An arginine gives this site its character. It stands on a strand beside a mostly greasy surface on a nuclear transport factor 2 family protein from Betaproteobacteria, and a binder needs both an answer to its positive charge and something nonpolar for its surroundings. The binder here is a nanobody, whose three variable loops are called CDR1, CDR2 and CDR3. Everything below, structures and outcomes alike, is computed; nothing has been measured in a laboratory.

Target sequence: MHQHDEVLAAIDAYCRGVYHGDIGLLRSVFDPRAQLFAEVRGQAYFRPLDDYLAVVAGRASPASLGQAFAMKPLHIEITGEIAFAKVHCPMFDFHYIDYLSFVRQEGQWKIVNKTFTDVPVAQDRPAPLT

Starting nanobody: QVQLVESGGGSVQAGGSLRLSCVASGDTSSIAIMGWFRQAPGKEREGVAALIPSVGATYYADSVKGRFTVSLDNAKNTVYLQMNSLKPEDTALYYCAAVRIPEILPFDPKEYAYWGQGTQVTVSA

Co-folded model of the target and the binder:
């Protein structure tokens, strides 16, 4: 499988995991040591992965509330066995931009960090590549 | 900034009802979740109910399900807690709280950034 297709598959699994609140799917694409950092509407946010997964499990998912699936990658860079993705992740009236860092581990691409914020709707368009 | 002011507390007999109000002011359009918490003497503050204003989703603690209802009046920036079938163990200081990010544990008080002063509810046996 082409490395780009492998990273795209990991991004899709992440997006669908968030959309459905699917803890098993999210665990399959995250490194267990992953950390999440954010600044959203003036509030700082930090969670190690297990705390993030507890939040996902303890609240209604976008799918369960009838939201349309519209999560997509905006930019992908692959350098050897590491990768970066910029992902638009709409949730309720939030338009999250997620920066995901990946390392390929034992043949699988794993997210080791998520850094995110929300943006106004006009800024959810893809940024120019390069 | 967001300011929250609770009202509607008081004393009732067991089996009675009360309706609490929480009026939000300031930059209220940025609020993602509003929650109701309570603290009885000598106990930790605990989550009671929460609401996501943008989609109307609600959460309830098991101890209050079927008895308490949280609701929102967007025109008045007011969240209500209707408390029915009150029990002596519901006696507590009740707080309204708010936060700007929905990716939180809705019943963990450390998740919330803005707090009201509290309103006392006392339920007599």
């Amino acid at each position: 499988m082409h490395q780009h297709d492998e990273v795209l598959a990991a991004i899709d699994a992440y997006c669908r995991g968030v959309y459905h609140g699917d803890i098993g799917l999210l665990r399959s694409v995250f490194d267990p040591r992953a950390q999440l950092f954010a600044e959203v509407r003036g509030q700082a946010y930090f969670r190690p992965l297990d705390d993030y997964l507890a939040v996902v499990a303890g609240r209604a998912s976008p799918a369960s509330l009838g939201q349309a699936f519209a999560m997509k990658p905006l930019h992908i860079e692959i350098t050897g066995e590491i990768a970066f993705a910029k992902v638009h992740c709409p949730m309720f009236d939030f338009h999250y931009i997620d920066y995901l860092s990946f390392v390929r581990q034992e043949g699988q691409w794993k997210i080791v960090n998520k850094t995110f914020t929300d943006v106004p709707v006009a800024q959810d368009r893809p940024a120019p590549l390069t | 900034q967001v300011q929250l002011v609770e009202s509607g507390g008081g004393s009732v007999q067991a089996g009675g009802s009360l309706r609490l109000s929480c009026v939000a002011s300031g930059d209220t359009s940025s609020i993602a979740i509003m929650g109701w918490f309570r603290q009885a003497p000598g106990k930790e503050r605990e989550g009671v109910a929460a609401l996501i204003p943008s989609v109307g989703a609600t959460y309830y603690a098991d101890s209050v399900k079927g008895r308490f209802t949280v609701s929102l009046d967007n025109a008045k920036n007011t969240v209500y807690l209707q408390m029915n079938s009150l029990k002596p163990e519901d006696t507590a200081l009740y707080y309204c709280a708010a936060v700007r990010i929905p990716e939180i544990l809705p019943f963990d008080p450390k998740e919330y950034a803005y707090w009201g002063q509290g309103t006392q509810v006392t339920v007599s046996a």

Residues are numbered sequentially along each chain, not by an antibody scheme. The distinctive arginine is the target's R47, and in the starting model the binder's E111 forms a salt bridge with it. Around that pair, CDR3 does most of the work: I101 sits against V40, Y45 and F116, P102 against F92, F94 and Y96, and R100 lies along R41 and Q43. CDR1 and CDR2 cover the edges, near R41, F92, F94 and L65. Each step below mutates the current reference, the best design so far.

## Step 1: E111→D / A113→N

The interaction made by the E111→D/A113→N variant is predicted to lose strength against the reference, which stays as it was. Both residues are in CDR3. D111 keeps the salt bridge with the target's R47, and N113 gains a hydrogen bond to Q43, which A113 only grazes. Meanwhile E103 loses its contact with Y96. The added polar contact evidently does not pay for itself, though the contacts don't show why.

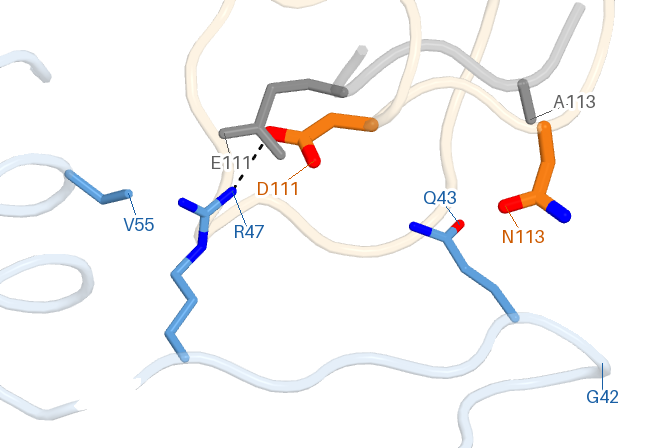
E111→D/A113→N beside the target's R47 and Q43, with the old side chains gray, the new ones orange and the target's residues blue. Each close-up shows one of several predicted models, with close polar atoms joined by dashes; only those that persist from model to model count as bonds in the text.

## Step 2: V55→A / A113→F

Change: V55→A/A113→F. Expected effect on the binder's hold on the target: looser, so the reference stands. In CDR2, A55 still touches the target's F92, but with a smaller side chain. In CDR3, F113 now lies against Q43. The modelled pose shifts, and I101 loses F116 while E103 loses Y96. A likely reason is that the trimmed residue covers less greasy surface, but the two mutations are not separated.

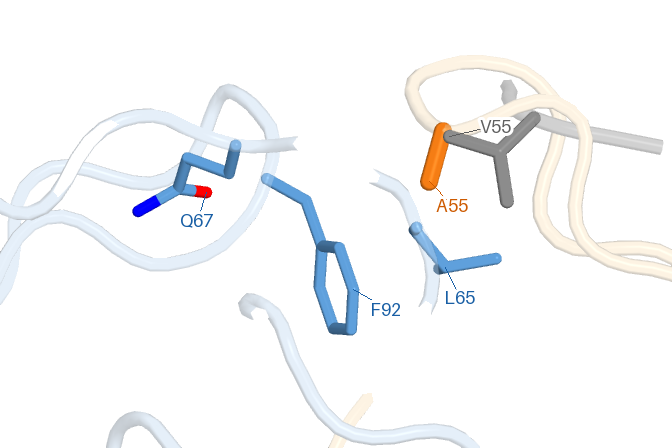
V55→A beside the target's L65, Q67 and F92.

## Step 3: S30→N / R100→H

S30→N/R100→H: a worse binder, by prediction, and not carried forward. N30, in CDR1, stays against the target's R41 as S30 does. In CDR3, R100 uses its side chain to hydrogen-bond to R41's backbone; H100 loses that bond while still covering R41 and Q43 and keeping its own backbone bond to Q43. P102 also loses F92. The missing side-chain bond may explain part of the decline.

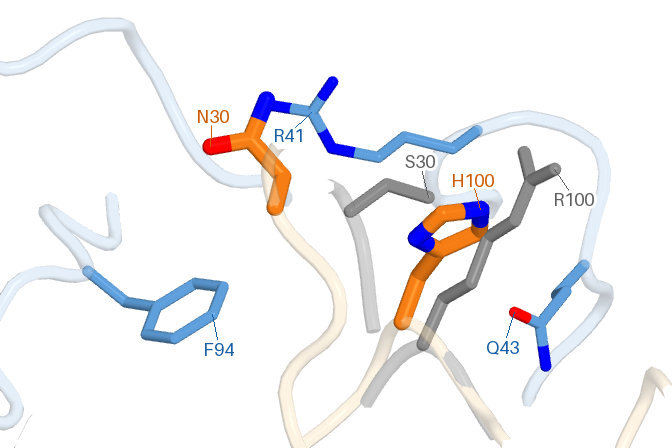
S30→N/R100→H beside the target's R41, Q43 and F94.

## Step 4: I52→F / R100→L

Affinity after I52→F/R100→L is predicted to stand below that of the reference, which is kept. F52, in CDR2, rests on the target's F92 just as I52 does. L100 covers R41 and Q43 but, being nonpolar, cannot replace the arginine's side-chain hydrogen bond. E103 also loses its contacts with Y45 and Y96 and its backbone bond to R47. That loss around E103 plausibly matters, whichever mutation causes it.

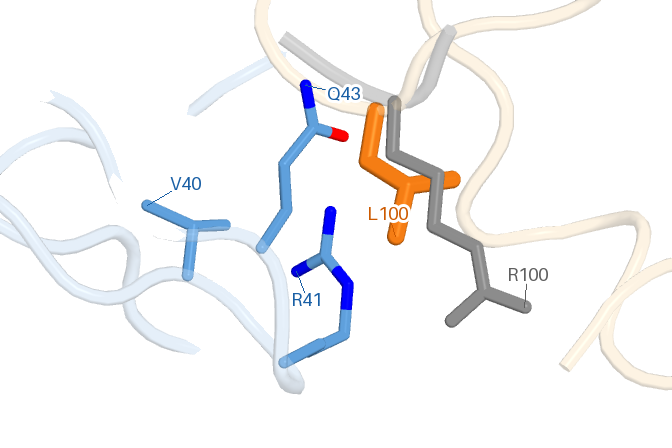
R100→L beside the target's V40, R41 and Q43.

## Step 5: L105→N / A113→D

The short version for L105→N/A113→D: likely much worse binding, and the reference is unchanged. In the reference, L105 of CDR3 sits against the target's V55, while A113 has only slight contact with Q43. The model finds no reliable placement for the variant, so there are no new contacts to read. Putting a polar asparagine where leucine meets valine is a plausible cause, but D113 may share the blame.

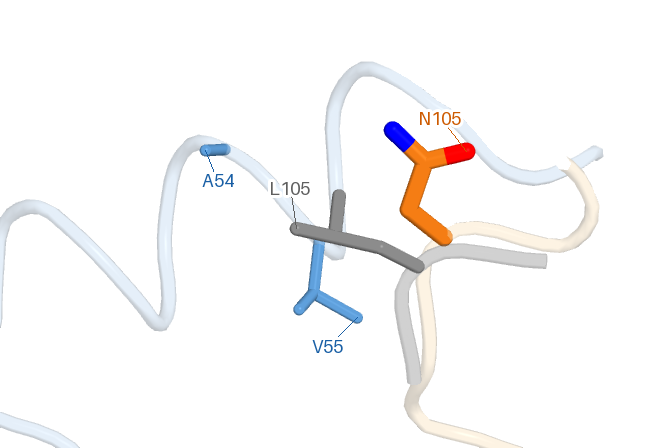
L105→N beside the target's A54 and V55.

## Step 6: E103→L / Y114→S

When E103→L/Y114→S is introduced into the reference, predicted binding to the target declines sharply; the mutations are dropped. E103, in CDR3, lies against the target's Y45, M91 and Y96, and its backbone bonds to R47. Y114 has only a slight contact with Q43. The variant has no trustworthy pose. Leucine removes the acid's charge and polarity, a likely cost near polar and positively charged neighbors, though S114 changes too.

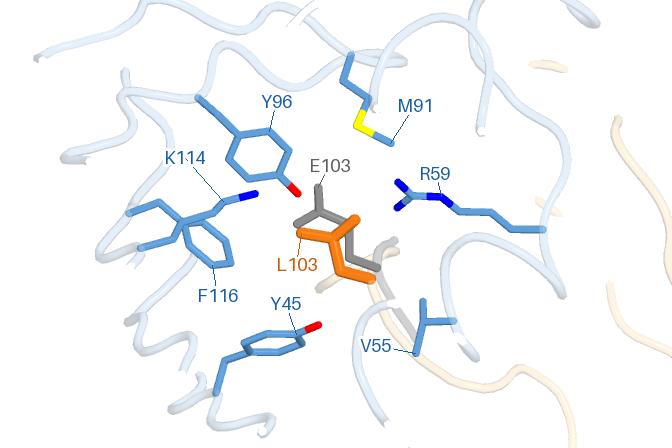
E103→L beside the target's Y45, R59, Y96 and K114, among others.

## Step 7: Y59→W / I101→R

The interaction made by the Y59→W/I101→R variant is predicted to lose a great deal of strength against the reference, which remains in place. The side chain of Y59, in CDR2, hydrogen-bonds to the backbone of the target's A60. I101, in CDR3, fills a greasy patch made by V40, Y45 and F116. No dependable pose emerges for the variant. A charged arginine is a poor match for that patch, which is probably part of the problem.

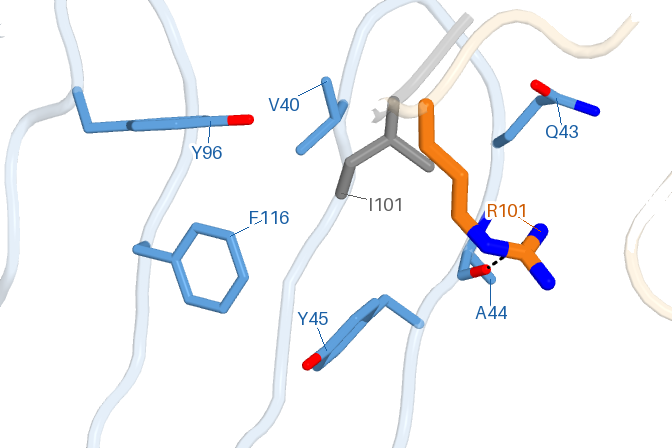
I101→R beside the target's V40, Y45 and F116, among others.

## Step 8: E103→L / I104→Q

Change: E103→L/I104→Q. Expected effect on the binder's hold on the target: much looser, and the reference is retained. E103 gives up the same acid as before, with the same contacts at stake: Y45, M91, Y96 and R47. Its CDR3 neighbor I104 only brushes the target's R47, V55 and R59. Again the model settles on no clear pose. Losing the acid is a reasonable suspect, but Q104 also swaps a greasy side chain for a polar one.

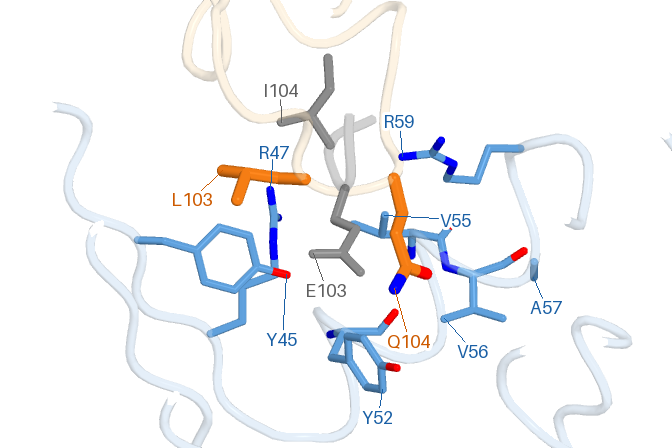
E103→L/I104→Q, laid onto the earlier design's pose, beside the target's Y45, R47, V55 and R59, among others.

## Step 9: V55→I / I104→P

V55→I/I104→P: a far worse binder, by prediction, so the reference stays. The binder's V55, in CDR2, rests on the target's F92; I104 makes only light contact with R47, R59 and the target's own V55. The variant yields no confident placement. Isoleucine is a close relative of valine, so the rigid proline in CDR3 looks the likelier source of trouble, but nothing here isolates it.

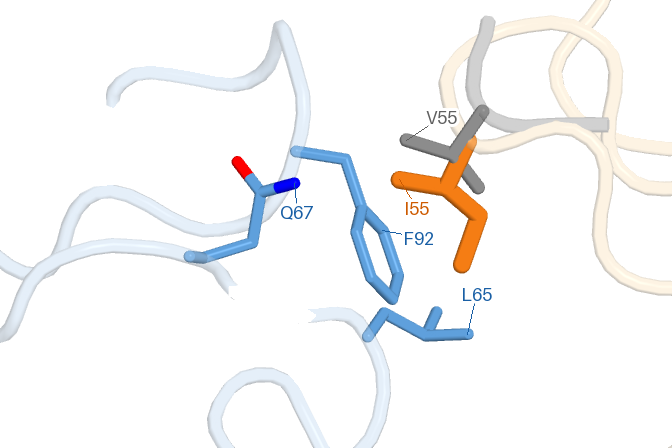
V55→I, laid onto the earlier design's pose, beside the target's L65, Q67 and F92.

## Step 10: R100→W / I104→V

Affinity after R100→W/I104→V is predicted to stand about level with that of the reference, which is not replaced. W100 loses the side-chain bond to R41's backbone but still covers R41 and Q43 and keeps its backbone bond to Q43. V104 remains a light contact. I101 trades F116 for Q43, and E103 loses its backbone bond to R47. Tryptophan's broad aromatic surface may offset what the arginine gave.

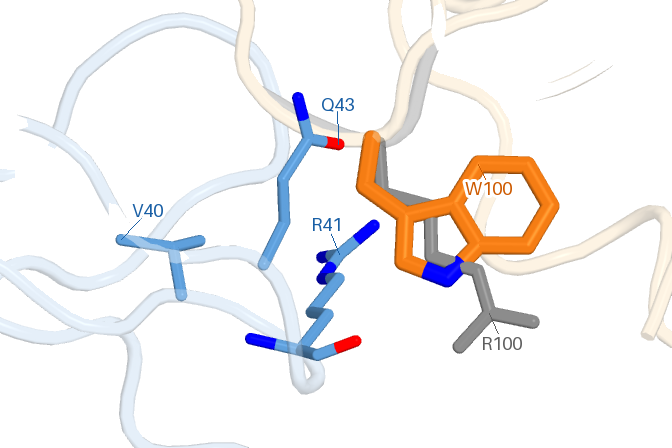
R100→W beside the target's V40, R41 and Q43.

## Step 11: A32→I / E111→V

The short version for A32→I/E111→V: likely far worse binding, with the reference unchanged. A32, in CDR1, is a small residue against the target's F94. E111, in CDR3, makes the salt bridge with R47. The variant has no reliable pose. Valine carries no charge and cannot make that salt bridge, a probable cost; the bulkier I32 may add to it.

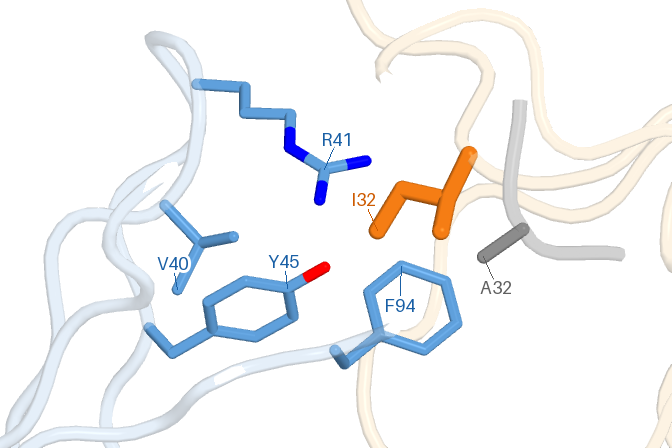
A32→I beside the target's V40, R41, Y45 and F94.

## Step 12: F107→L / E111→D

When F107→L/E111→D is introduced into the reference, predicted binding to the target improves, and this design becomes the new reference. Both residues are in CDR3. Residue 107 has no steady target contact before or after, and D111 preserves the salt bridge with R47. Elsewhere, the binder's V55 gains L65 and E103 gains F116, while E103's backbone bond to R47 goes. The extra nonpolar contact may help, but neither mutation can be credited alone.

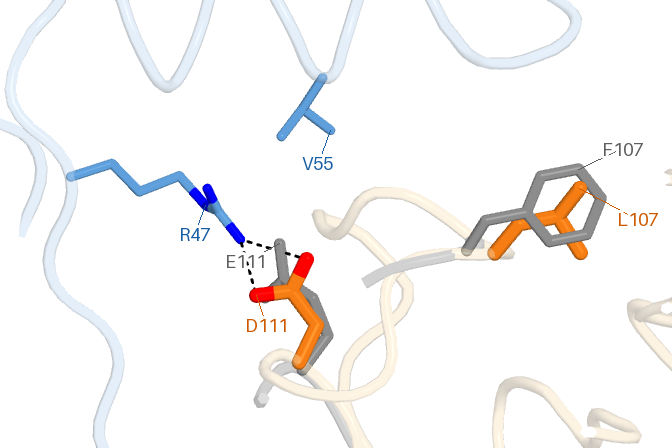
F107→L/E111→D beside the target's R47 and V55.

## Step 13: S30→Q / A32→S

The interaction made by the S30→Q/A32→S variant is predicted to lose strength against the reference, which is kept. Both mutations are in CDR1. Q30 retains the backbone hydrogen bond to the target's R41 and the contact with its side chain, and S32 still touches F94. With the listed contacts intact, they don't explain the loss; a polar serine against an aromatic ring is one possible cost.

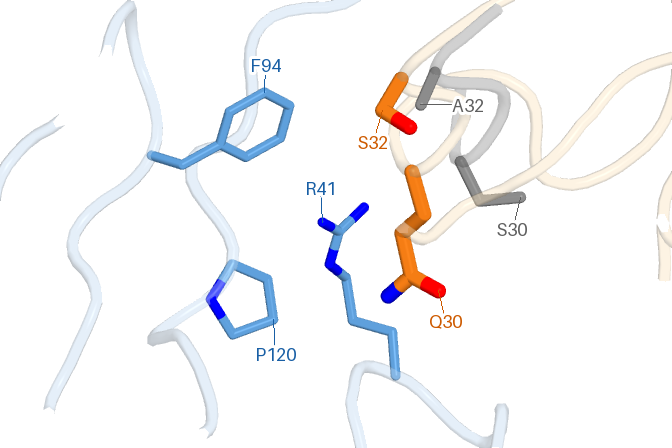
S30→Q/A32→S beside the target's R41, F94 and P120.

## Step 14: A57→V / R100→Y

Change: A57→V/R100→Y. Expected effect on the binder's hold on the target: tighter, and the variant becomes the reference. In CDR2, V57 meets the target's L65 as A57 does, with a larger greasy side chain. In CDR3, Y100 gives up the arginine's side-chain bond to R41's backbone but still covers R41 and Q43 and keeps its backbone bond to Q43. I101 adds a backbone bond to Q43 as well. A neutral aromatic may suit the neighborhood of R41 better than another positive charge.

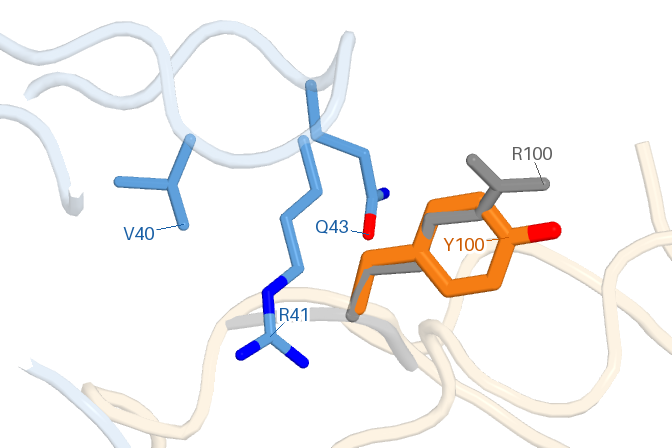
R100→Y beside the target's V40, R41 and Q43.

## Step 15: S30→D / P106→V

S30→D/P106→V: a better binder, by prediction, and the new reference. D30, in CDR1, keeps the backbone bond to the target's R41 and now also lies against that residue. P106, in CDR3, only skims G58, and V106 has no steady contact; nearby, L105 gains A54. The negative charge of D30 close to a positive arginine is a likely contributor, though P106→V comes with it.

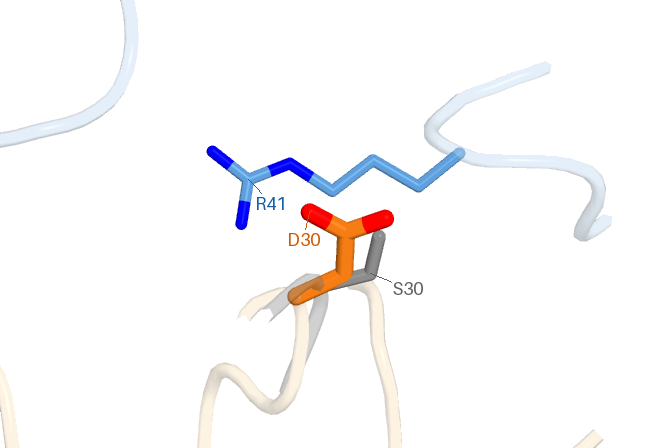
S30→D beside the target's R41.

## Step 16: A32→I / I101→Y

Affinity after A32→I/I101→Y is predicted to stand far below that of the reference, which is left as it was. A32 rests on the target's F94, while I101 fills the patch of V40, Q43, Y45 and F116 and bonds to Q43 through its backbone. No confident pose is found for the variant. Extra bulk at two snug positions is a plausible reason.

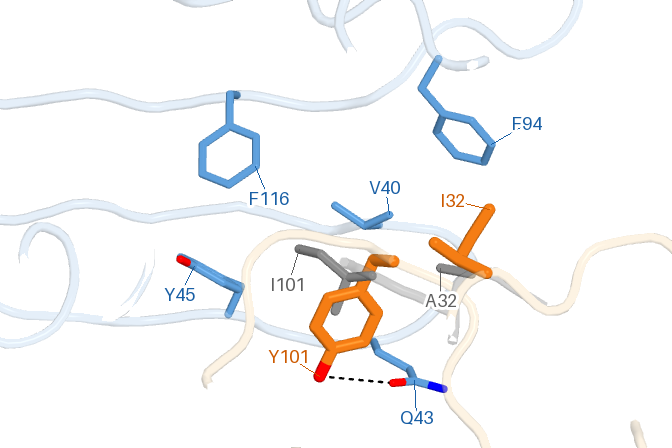
A32→I/I101→Y beside the target's V40, Q43, Y45, F94 and F116.

## The design that stands at the end

The best design is the one from step 15. It carries S30→D, A57→V, R100→Y, P106→V, F107→L and E111→D, and is predicted to bind far better than the starting nanobody.

Final nanobody: QVQLVESGGGSVQAGGSLRLSCVASGDTSDIAIMGWFRQAPGKEREGVAALIPSVGVTYYADSVKGRFTVSLDNAKNTVYLQMNSLKPEDTALYYCAAVYIPEILVLDPKDYAYWGQGTQVTVSA

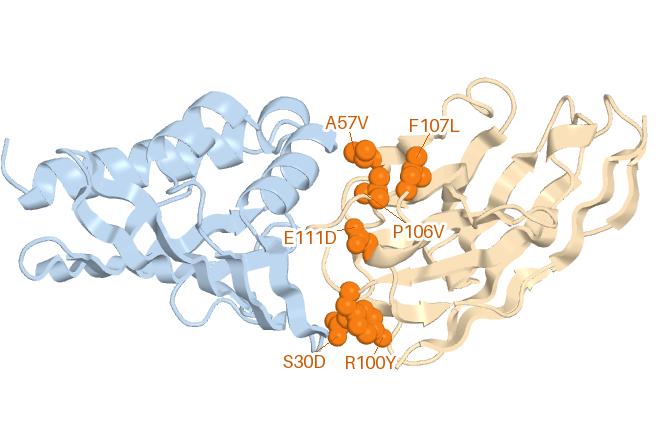
The whole final complex, target pale blue and binder pale orange, with the side chains that differ from the start as orange spheres.

## What this target wants from a binder

The predictions favor a greasy center with acids placed to meet arginines. At 101, keep isoleucine against V40, Y45 and F116; the variants with arginine and tyrosine both fare far worse. At 105, leucine suits A54 and V55. At 103, keep the glutamate: in the final model it forms a salt bridge with R59 and a hydrogen bond to Y96, and both variants with leucine there fall far behind.

At 111, an acid should face R47. Aspartate appears in both a losing and a winning pair, so its advantage over glutamate is unsettled. At 30, aspartate beside R41 is in a winning pair, while the pairs with asparagine and glutamine lose. At 100, tyrosine is favored and tryptophan holds level, whereas histidine and leucine appear in losing pairs; a large aromatic seems to fit best.

In CDR2, valine at 55 and 57 covers L65, with 55 also reaching F92. At 32, small, nonpolar alanine looks safest against F94. Avoid proline or glutamine at 104, and be wary of replacing A113, since every pair that does so loses. Because all these mutations were tried in pairs, each lesson is a lead to test singly, not a settled rule.